# Side-chain replacements in a minibinder for DNA polymerase III subunit alpha

The target is the Gram-positive-type alpha subunit of DNA polymerase III from Bacteroidota, possibly a single domain of it. Its binding site spans helices and loops that mix hydrophobic, polar and charged side chains.

Target sequence: MICFIDFETSGIDVFKDYPIEFGAVLVDDKLNIIKEFHSFINPDRKRKISSAALKIHGLKKDDLVRMPNSKQVITSFFNEMGHDFKLAGWNISFDVVFLRKLAHQNSMMREYNKINYRHLDIQSISYLYNKMNKNLIDNNSLDNMCKIFNLNRKDKHNALDDAKLTFEIYKKIISTI

The binder has 66 residues and meets this site with two helices joined by a loop.

Starting sequence: SAIEKLIKEIDDIYDENHIEVQQIFKKYEDMGDYSITVLMQDLQVQIIRTSNKVYDAIDRFLEENQ

The predicted pose of the binder on its target:
């Protein structure tokens, strides 16, 4: 099984920034979605989120303080999704660092370490696909692959929507090999 | 086949990454009271290194098979 994940974060700095939204799609060997996970994450009171980051995600800080905390989110993720899968995503290395951070900070590394440590990076697979098909693209982005495959990415997207789009891109690439 | 060789090479890259990540966590476990900043910085460096190796393997595959 493959679990496609996406985090929305306060920024790109893995330590200074923190996840504010988590989306995941669990897919079986027949490429059927069998489970979905989606949660916002209440930030630690010692952490600040920029007004610019909140605006980009369409959120207010007061909304986030009502959401489950990081321990509740990571606990619910493992309870609902399990750990018998490979992690996948767009630039999966980025999201894996945030998932490891959540697990470590909440004493859930035992559960995390049961996940297959071989990752599936859809960005790197898309890079290979575009080079083999001689597609001329300016960058190797999720938006560009959505354009190539005629997939609609909403102007206002969430972490679950992006995890699903990443899965759809994977399906389209696999169907052409 | 060439594609099977690439898949194996990428699998080996992630197997190596797993060992390196375990060593990073072991290092900070042995230190006891450590800064999470330093742990997360070491992990970020290792993950970036692994990502670069994956792209390098893809580039070699493309060069050899086109």
């Amino acid at each position: 099984m493959i679990c496609f994940i996406d985090f929305e974060t306060s920024g790109i700095d893995v330590f200074k920034d923190y996840p504010i939204e988590f989306g995941a799609v669990l897919v079986d060997d027949k490429l059927n979605i069998i489970k979905e996970f989606h949660s916002f994450i209440n930030p630690d009171r010692k952490r600040k989120i920029s007004s610019a980051a909140l605006k980009i995600h369409g959120l207010k800080k007061d909304d986030l303080v009502r959401m489950p905390n990081s321990k509740q989110v990571i606990t619910s993720f493992f309870n609902e999704m399990g750990h018998d899968f490979k992690l996948a995503g767009w630039n999966i290395s980025f999201d894996v660092v945030f998932l490891r951070k959540l697990a470590h900070q909440n004493s859930m590394m035992r559960e995390y370490n049961k996940i297959n440590y071989r990752h599936l990076d859809i960005q790197s697979i898309s890079y290979l696909y575009n080079k083999m098909n001689k597609n001329l693209i300016d960058n190797n982005s999720l938006d560009n692959m959505c354009k190539i495959f005629n997939l609609n990415r909403k102007d206002k997207h969430n972490a679950l929507d992006d995890a699903k789009l990443t899965f759809e891109i994977y399906k389209k690439i696999i169907s052409t090999i | 086949s060439a594609i099977e060789k690439l898949i194996k090479e990428i699998d080996d890259i992630y197997d190596e990454n797993h060992i390196e990540v375990q060593q990073i966590f072991k290092k900070y476990e042995d230190m006891g009271d450590y800064s999470i900043t330093v742990l997360m910085q070491d992990l970020q460096v290792q993950i970036i290194r692994t990502s670069n190796k994956v792209y390098d393997a893809i580039d070699r595959f493309l060069e050899e098979n086109q």

All structures and binding effects here are computed predictions, with no experimental measurement behind them. Each trial modifies the best design so far and is compared with it; replacements carry forward only where stated.

## Trial 1

Q: On the binder's second helix, Tyr55 contacts target Tyr127 and hydrogen-bonds to Asn140 and the Ser124 backbone, while Phe61 touches target Leu128. What does Tyr55Val/Phe61Trp do?

A: Predicted affinity is much lower. Val55 only grazes target Ser124, while Trp61 keeps Leu128 and adds Met132. Losing the tyrosine's contacts is the likelier cause, though neither replacement is isolated.

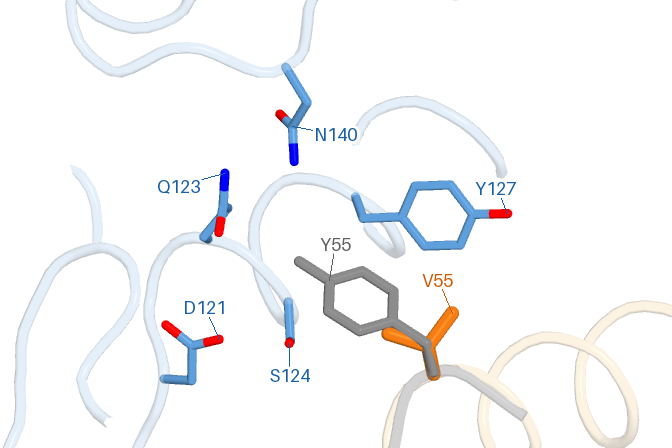
Tyr55Val near target Ser124, Tyr127 and Asn140, with the old side chain gray, the new one orange and target residues blue. Each close-up shows one of several predicted models, with close polar atoms joined by dashes; the discussion ignores those that don't recur across predictions.

## Trial 2

Q: Asp11, on the binder's first helix, forms a salt bridge with target Arg118. How does Asp11Leu fare?

A: It is expected to reduce affinity sharply. No reliable bound structure emerges, plausibly because leucine cannot pair with the arginine's positive charge.

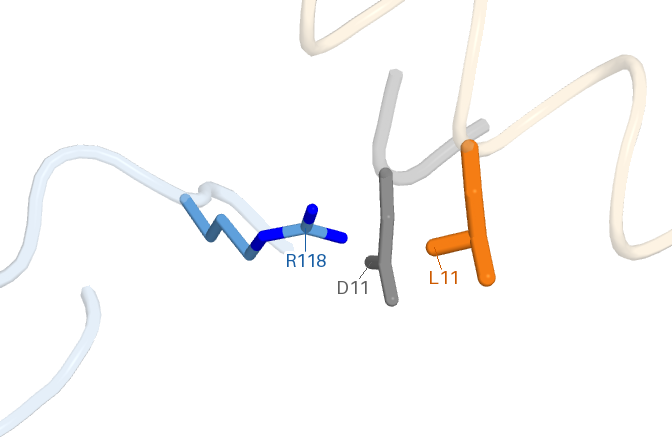
Asp11Leu beside target Arg118.

## Trial 3

Q: On the binder's second helix, Thr37 touches target Phe15, and Leu43 has no consistent partner. What follows from Thr37Tyr/Leu43Val?

A: Predicted affinity is higher, and both replacements carry forward. Tyr37 contacts target Phe15 and Lys101 and hydrogen-bonds to Arg47; Val43 brushes target Arg100. Tyrosine's longer reach may help, but either replacement could contribute.

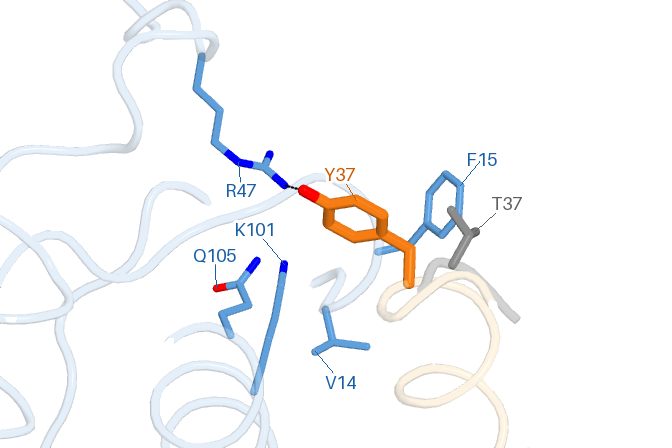
Thr37Tyr with target Phe15, Arg47 and Lys101.

## Trial 4

Q: Binder Tyr14, on the first helix, lies against target Arg118 and His119. On the second, Ile36 meets target His104 and Gln105, and Gln44 meets Val14 and Val97. What about Tyr14Asn/Ile36Val/Gln44Arg?

A: The predicted effect is strongly negative, and the binder cannot be placed reliably. Removing the aromatic ring may matter, but there are no dependable contacts to confirm this.

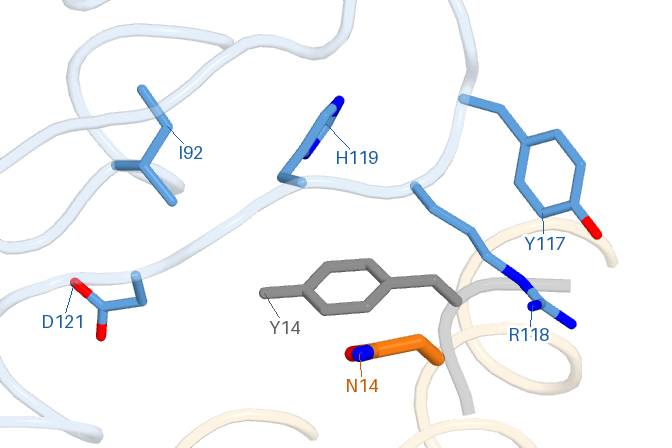
Tyr14Asn near target Arg118 and His119.

## Trial 5

Q: Leu39, on the binder's second helix, rests against target His104. Does Leu39Val change anything?

A: Predicted affinity is essentially unchanged. Val39 has no lasting contact, and binder Phe25 loses target Met109, suggesting that these contacts contribute little.

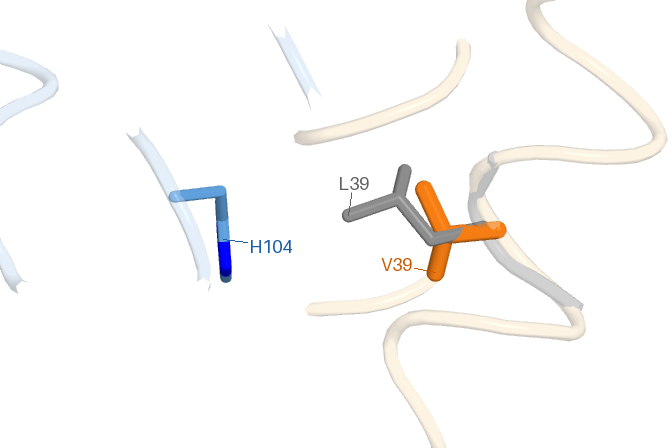
Leu39Val beside target His104.

## Trial 6

Q: Along the binder's second helix, Tyr37 contacts target Phe15, Arg47 and Lys101; Gln41 grazes target Val14 and Phe15; Gln44 meets target Val14 and Val97. How does Tyr37Asp/Gln41Arg/Gln44Arg compare?

A: It is expected to enhance affinity and becomes the best design so far. Asp37 retains target Phe15 and forms a salt bridge with Lys101. Arg41 has no regular partner, and Arg44 keeps both target valines. The new charge pair may help, though its share is unknown.

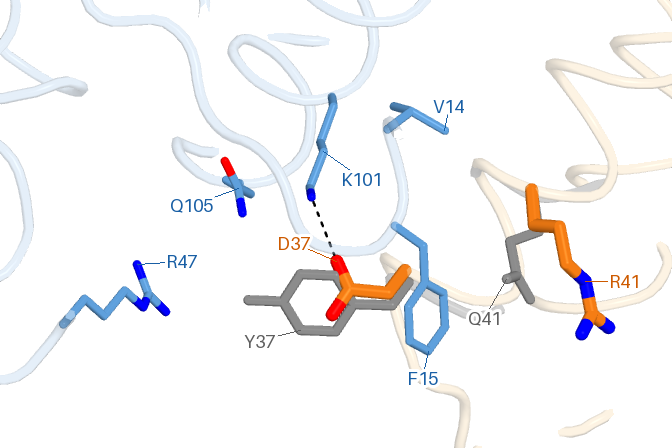
Tyr37Asp/Gln41Arg near target Val14, Phe15, Arg47 and Lys101.

## Trial 7

Q: Binder Arg44 touches target Val14 and Val97, while Leu62, late in the second helix, touches target Leu128 and Lys131. What does Arg44Phe/Leu62Tyr do?

A: Predicted affinity is lower. Phe44 keeps both valines, but Tyr62 trades target Leu128 for Met132, and binder Ile47 loses Val97. Disturbed packing may outweigh a new salt bridge between binder Asp59 and target Lys131.

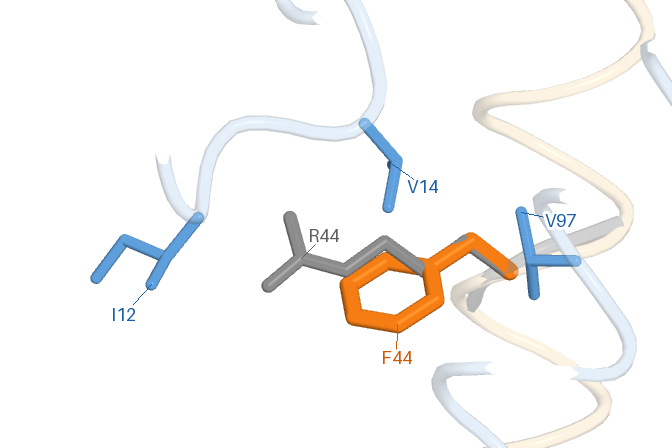
Arg44Phe with target Ile12, Val14 and Val97.

## Trial 8

Q: Binder Tyr14 contacts target Arg118 and His119, loop residue Tyr34 hydrogen-bonds to target His104, and second-helix Met40 lies against target Arg100, Lys101 and His104. What follows from Tyr14Leu/Tyr34Gln/Met40Phe?

A: A large drop in affinity is predicted. Leu14 loses target His119 and Gln34 loses His104, while Phe40 retains methionine's partners. Either missing tyrosine could be responsible.

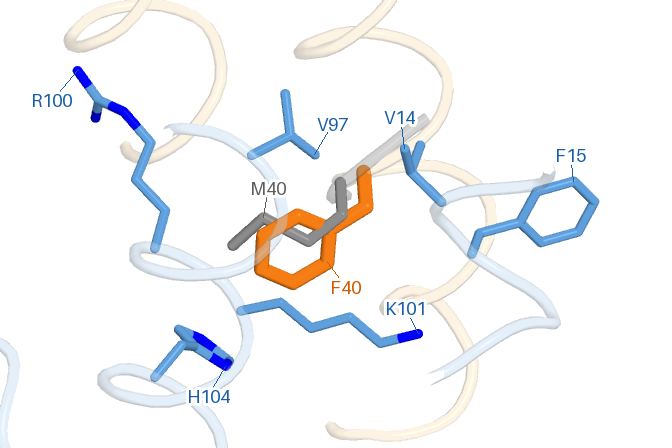
Met40Phe among target Arg100, Lys101 and His104.

## Trial 9

Q: The binder's first-helix Phe25 touches target His104 and Met109. On the second, Val38 skims target Phe15, and Met40 contacts target Arg100, Lys101 and His104. How does Phe25Tyr/Val38Gly/Met40Phe fare?

A: The predicted effect is about neutral. Tyr25 touches the target only lightly, Gly38 disengages, and Phe40 keeps the same neighbors. Binder Asp37 loses its salt bridge, so the contacts do not readily explain this tolerance.

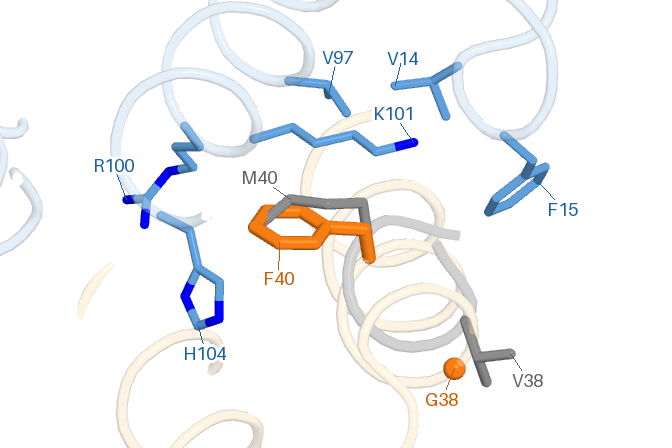
Val38Gly/Met40Phe near target Phe15, Arg100, Lys101 and His104.

## Trial 10

Q: Binder Asp11 pairs with target Arg118, first-helix His18 touches target Tyr117, and Tyr55 engages target Ser124 and Tyr127. What about Asp11Trp/His18Phe/Tyr55Phe?

A: Predicted affinity is far lower. The new rings keep those neighbors, and Phe55 adds target Gln123. However, position 11's salt bridge and position 55's hydrogen bond disappear, suggesting that packing cannot substitute for these polar interactions.

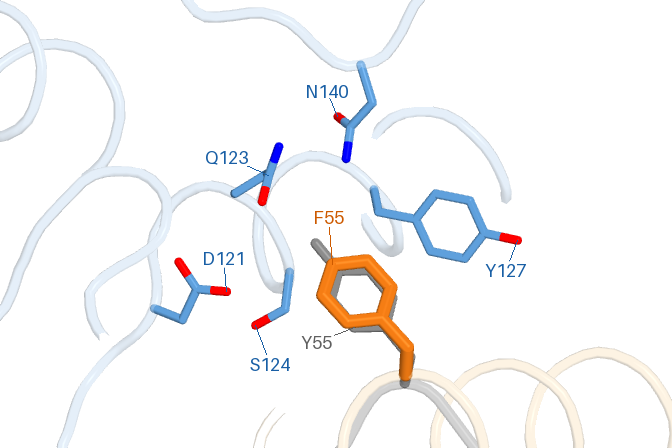
Tyr55Phe with target Gln123, Ser124 and Tyr127.

## Trial 11

Q: Binder Tyr14 meets target Arg118 and His119, and Ile36 meets target His104 and Gln105. What does Tyr14Leu/Ile36Val do?

A: The pair is expected to reduce affinity greatly. Leu14 keeps only target Arg118, and Val36 makes glancing contact with Lys101 and Gln105. Trials 4 and 8 also remove Tyr14, hinting that its broad ring matters.

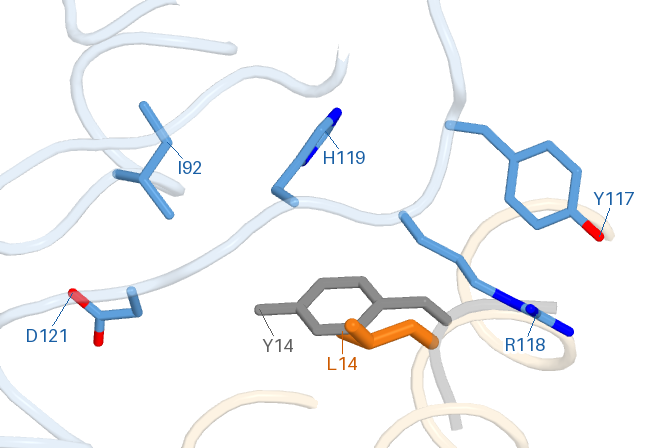
Tyr14Leu near target Arg118 and His119.

## Trial 12

Q: Binder Asp11 pairs with target Arg118, and His18 rests on target Tyr117. How does Asp11Asn/His18Arg compare?

A: Its predicted effect is strongly negative. Both positions keep their neighbors, but Asn11 forms no salt bridge. Since asparagine resembles aspartate in size, this and trial 2 point to charge, although Arg18 may also suit this basic patch poorly.

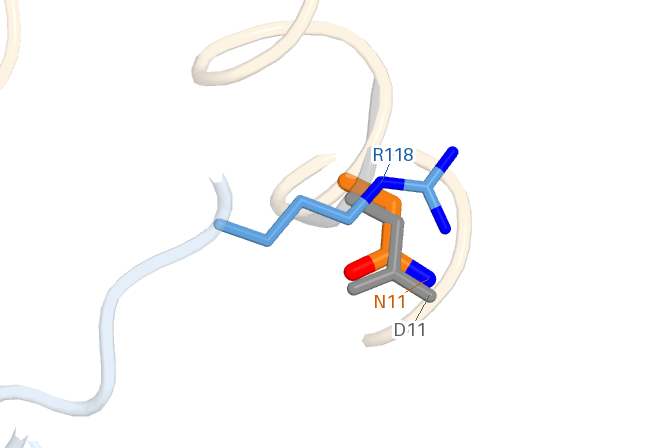
Asp11Asn beside target Arg118.

## Trial 13

Q: Binder Tyr34, Ile36 and Met40 all touch target His104, with Ile36 also reaching Gln105 and Met40 reaching Arg100 and Lys101. What follows from Tyr34His/Ile36Val/Met40Phe?

A: Predicted affinity stays about level. His34 disengages, Val36 grazes target His104, Phe40 keeps its partners, and binder Asp37 loses its salt bridge. This region appears tolerant, which further implicates the loss of Tyr14 in trials 8 and 11.

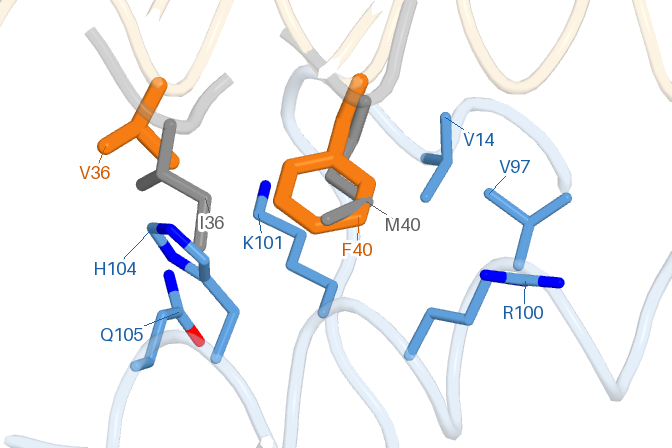
Ile36Val/Met40Phe near target Arg100, Lys101, His104 and Gln105.

## Trial 14

Q: The binder's first-helix Asp15 touches target Tyr117 and forms a salt bridge with Arg118; Tyr34 hydrogen-bonds to target His104. What about Asp15Asn/Tyr34Phe?

A: Predicted affinity is much lower, with no dependable binding arrangement. Because trial 13 tolerates losing Tyr34's hydrogen bond, neutralizing Asp15 is the likelier cause.

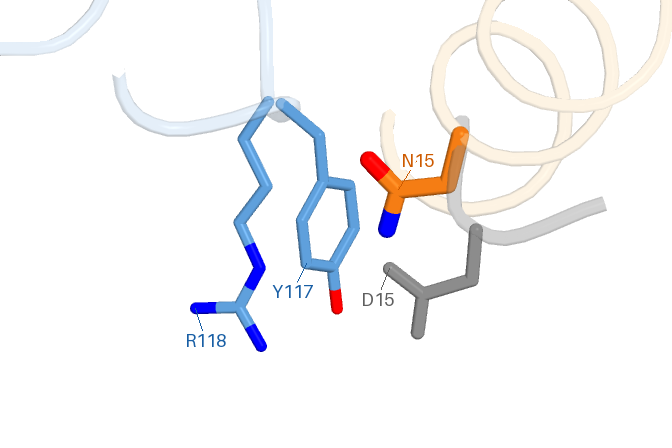
Asp15Asn with target Tyr117 and Arg118.

## Trial 15

Q: Binder His18 contacts target Tyr117, first-helix Gln22 brushes target Asn113, and Val38 skims target Phe15. How does His18Leu/Gln22Met/Val38Phe fare?

A: These replacements are expected to reduce affinity severely. The modelled complex is too uncertain for contacts to explain why.

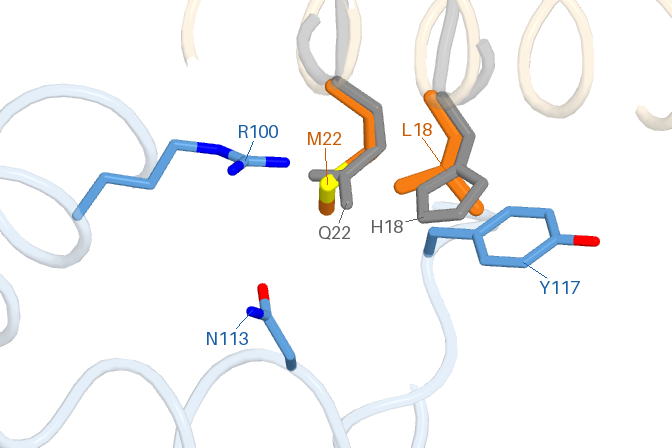
His18Leu/Gln22Met, overlaid on the earlier design's pose, near target Arg100, Asn113 and Tyr117.

## Trial 16

Q: Ile47, midway along the binder's second helix, touches target Ser93 and Val97. What does Ile47Glu do?

A: The predicted effect is positive, and the replacement is kept. Glu47 retains both contacts, adds target Val96 and forms a salt bridge with Arg100. Its methylene groups probably preserve packing while its carboxylate reaches the positive charge.

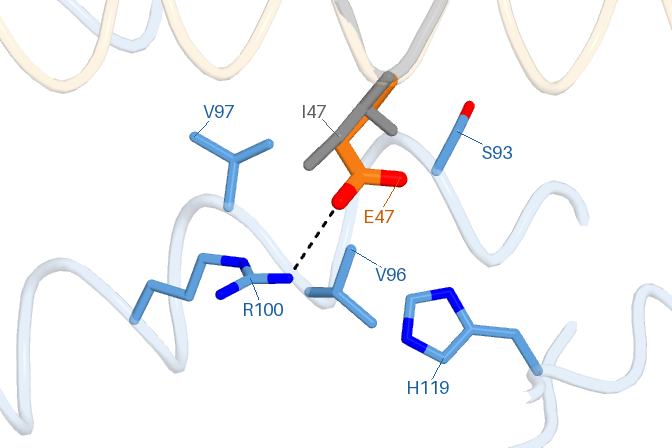
Ile47Glu with target Ser93, Val96, Val97 and Arg100.

## The best design and what the target favors

Trial 16 gives the overall best design, with far higher predicted affinity than the start, from which it differs by Thr37Asp/Gln41Arg/Leu43Val/Gln44Arg/Ile47Glu.

Final sequence: SAIEKLIKEIDDIYDENHIEVQQIFKKYEDMGDYSIDVLMRDVRVQEIRTSNKVYDAIDRFLEENQ

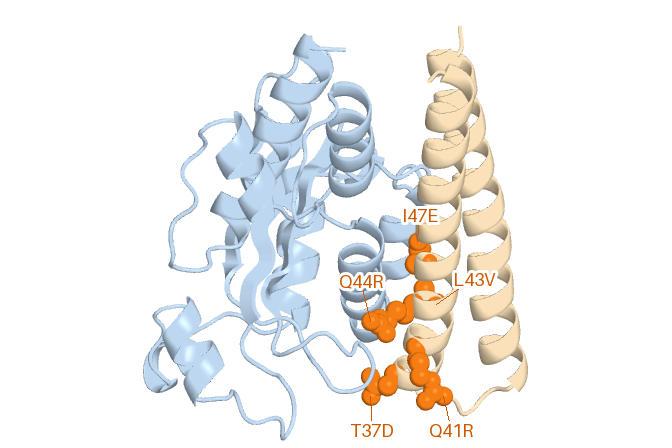
The final complex, with the target pale blue, the binder pale orange and side chains that differ from the start as orange spheres.

The predictions favor acidic binder residues facing the target's basic ones: Asp11 and Asp15 at Arg118, and Glu47 at Arg100. Binder Asp37 pairs with target Arg45 and Lys101 in the final model, although the Lys101 bridge appears dispensable in some variants.

They also favor tyrosine at binder position 14, against target Arg118 and His119, and at 55, hydrogen-bonded to the target's Ser124 backbone. Hydrophobic binder residues Ile58, Phe61 and Leu62 cover target Leu128, while position 40 accommodates methionine or phenylalanine. Binder positions 34, 36 and 39 appear more forgiving.

The changes to avoid, judging mostly from combined replacements, are neutralizing binder Asp11 or Asp15 and replacing Tyr14 or Tyr55. Binder His18 is also best retained, since every variant altering it has much lower predicted affinity, although none isolates its role.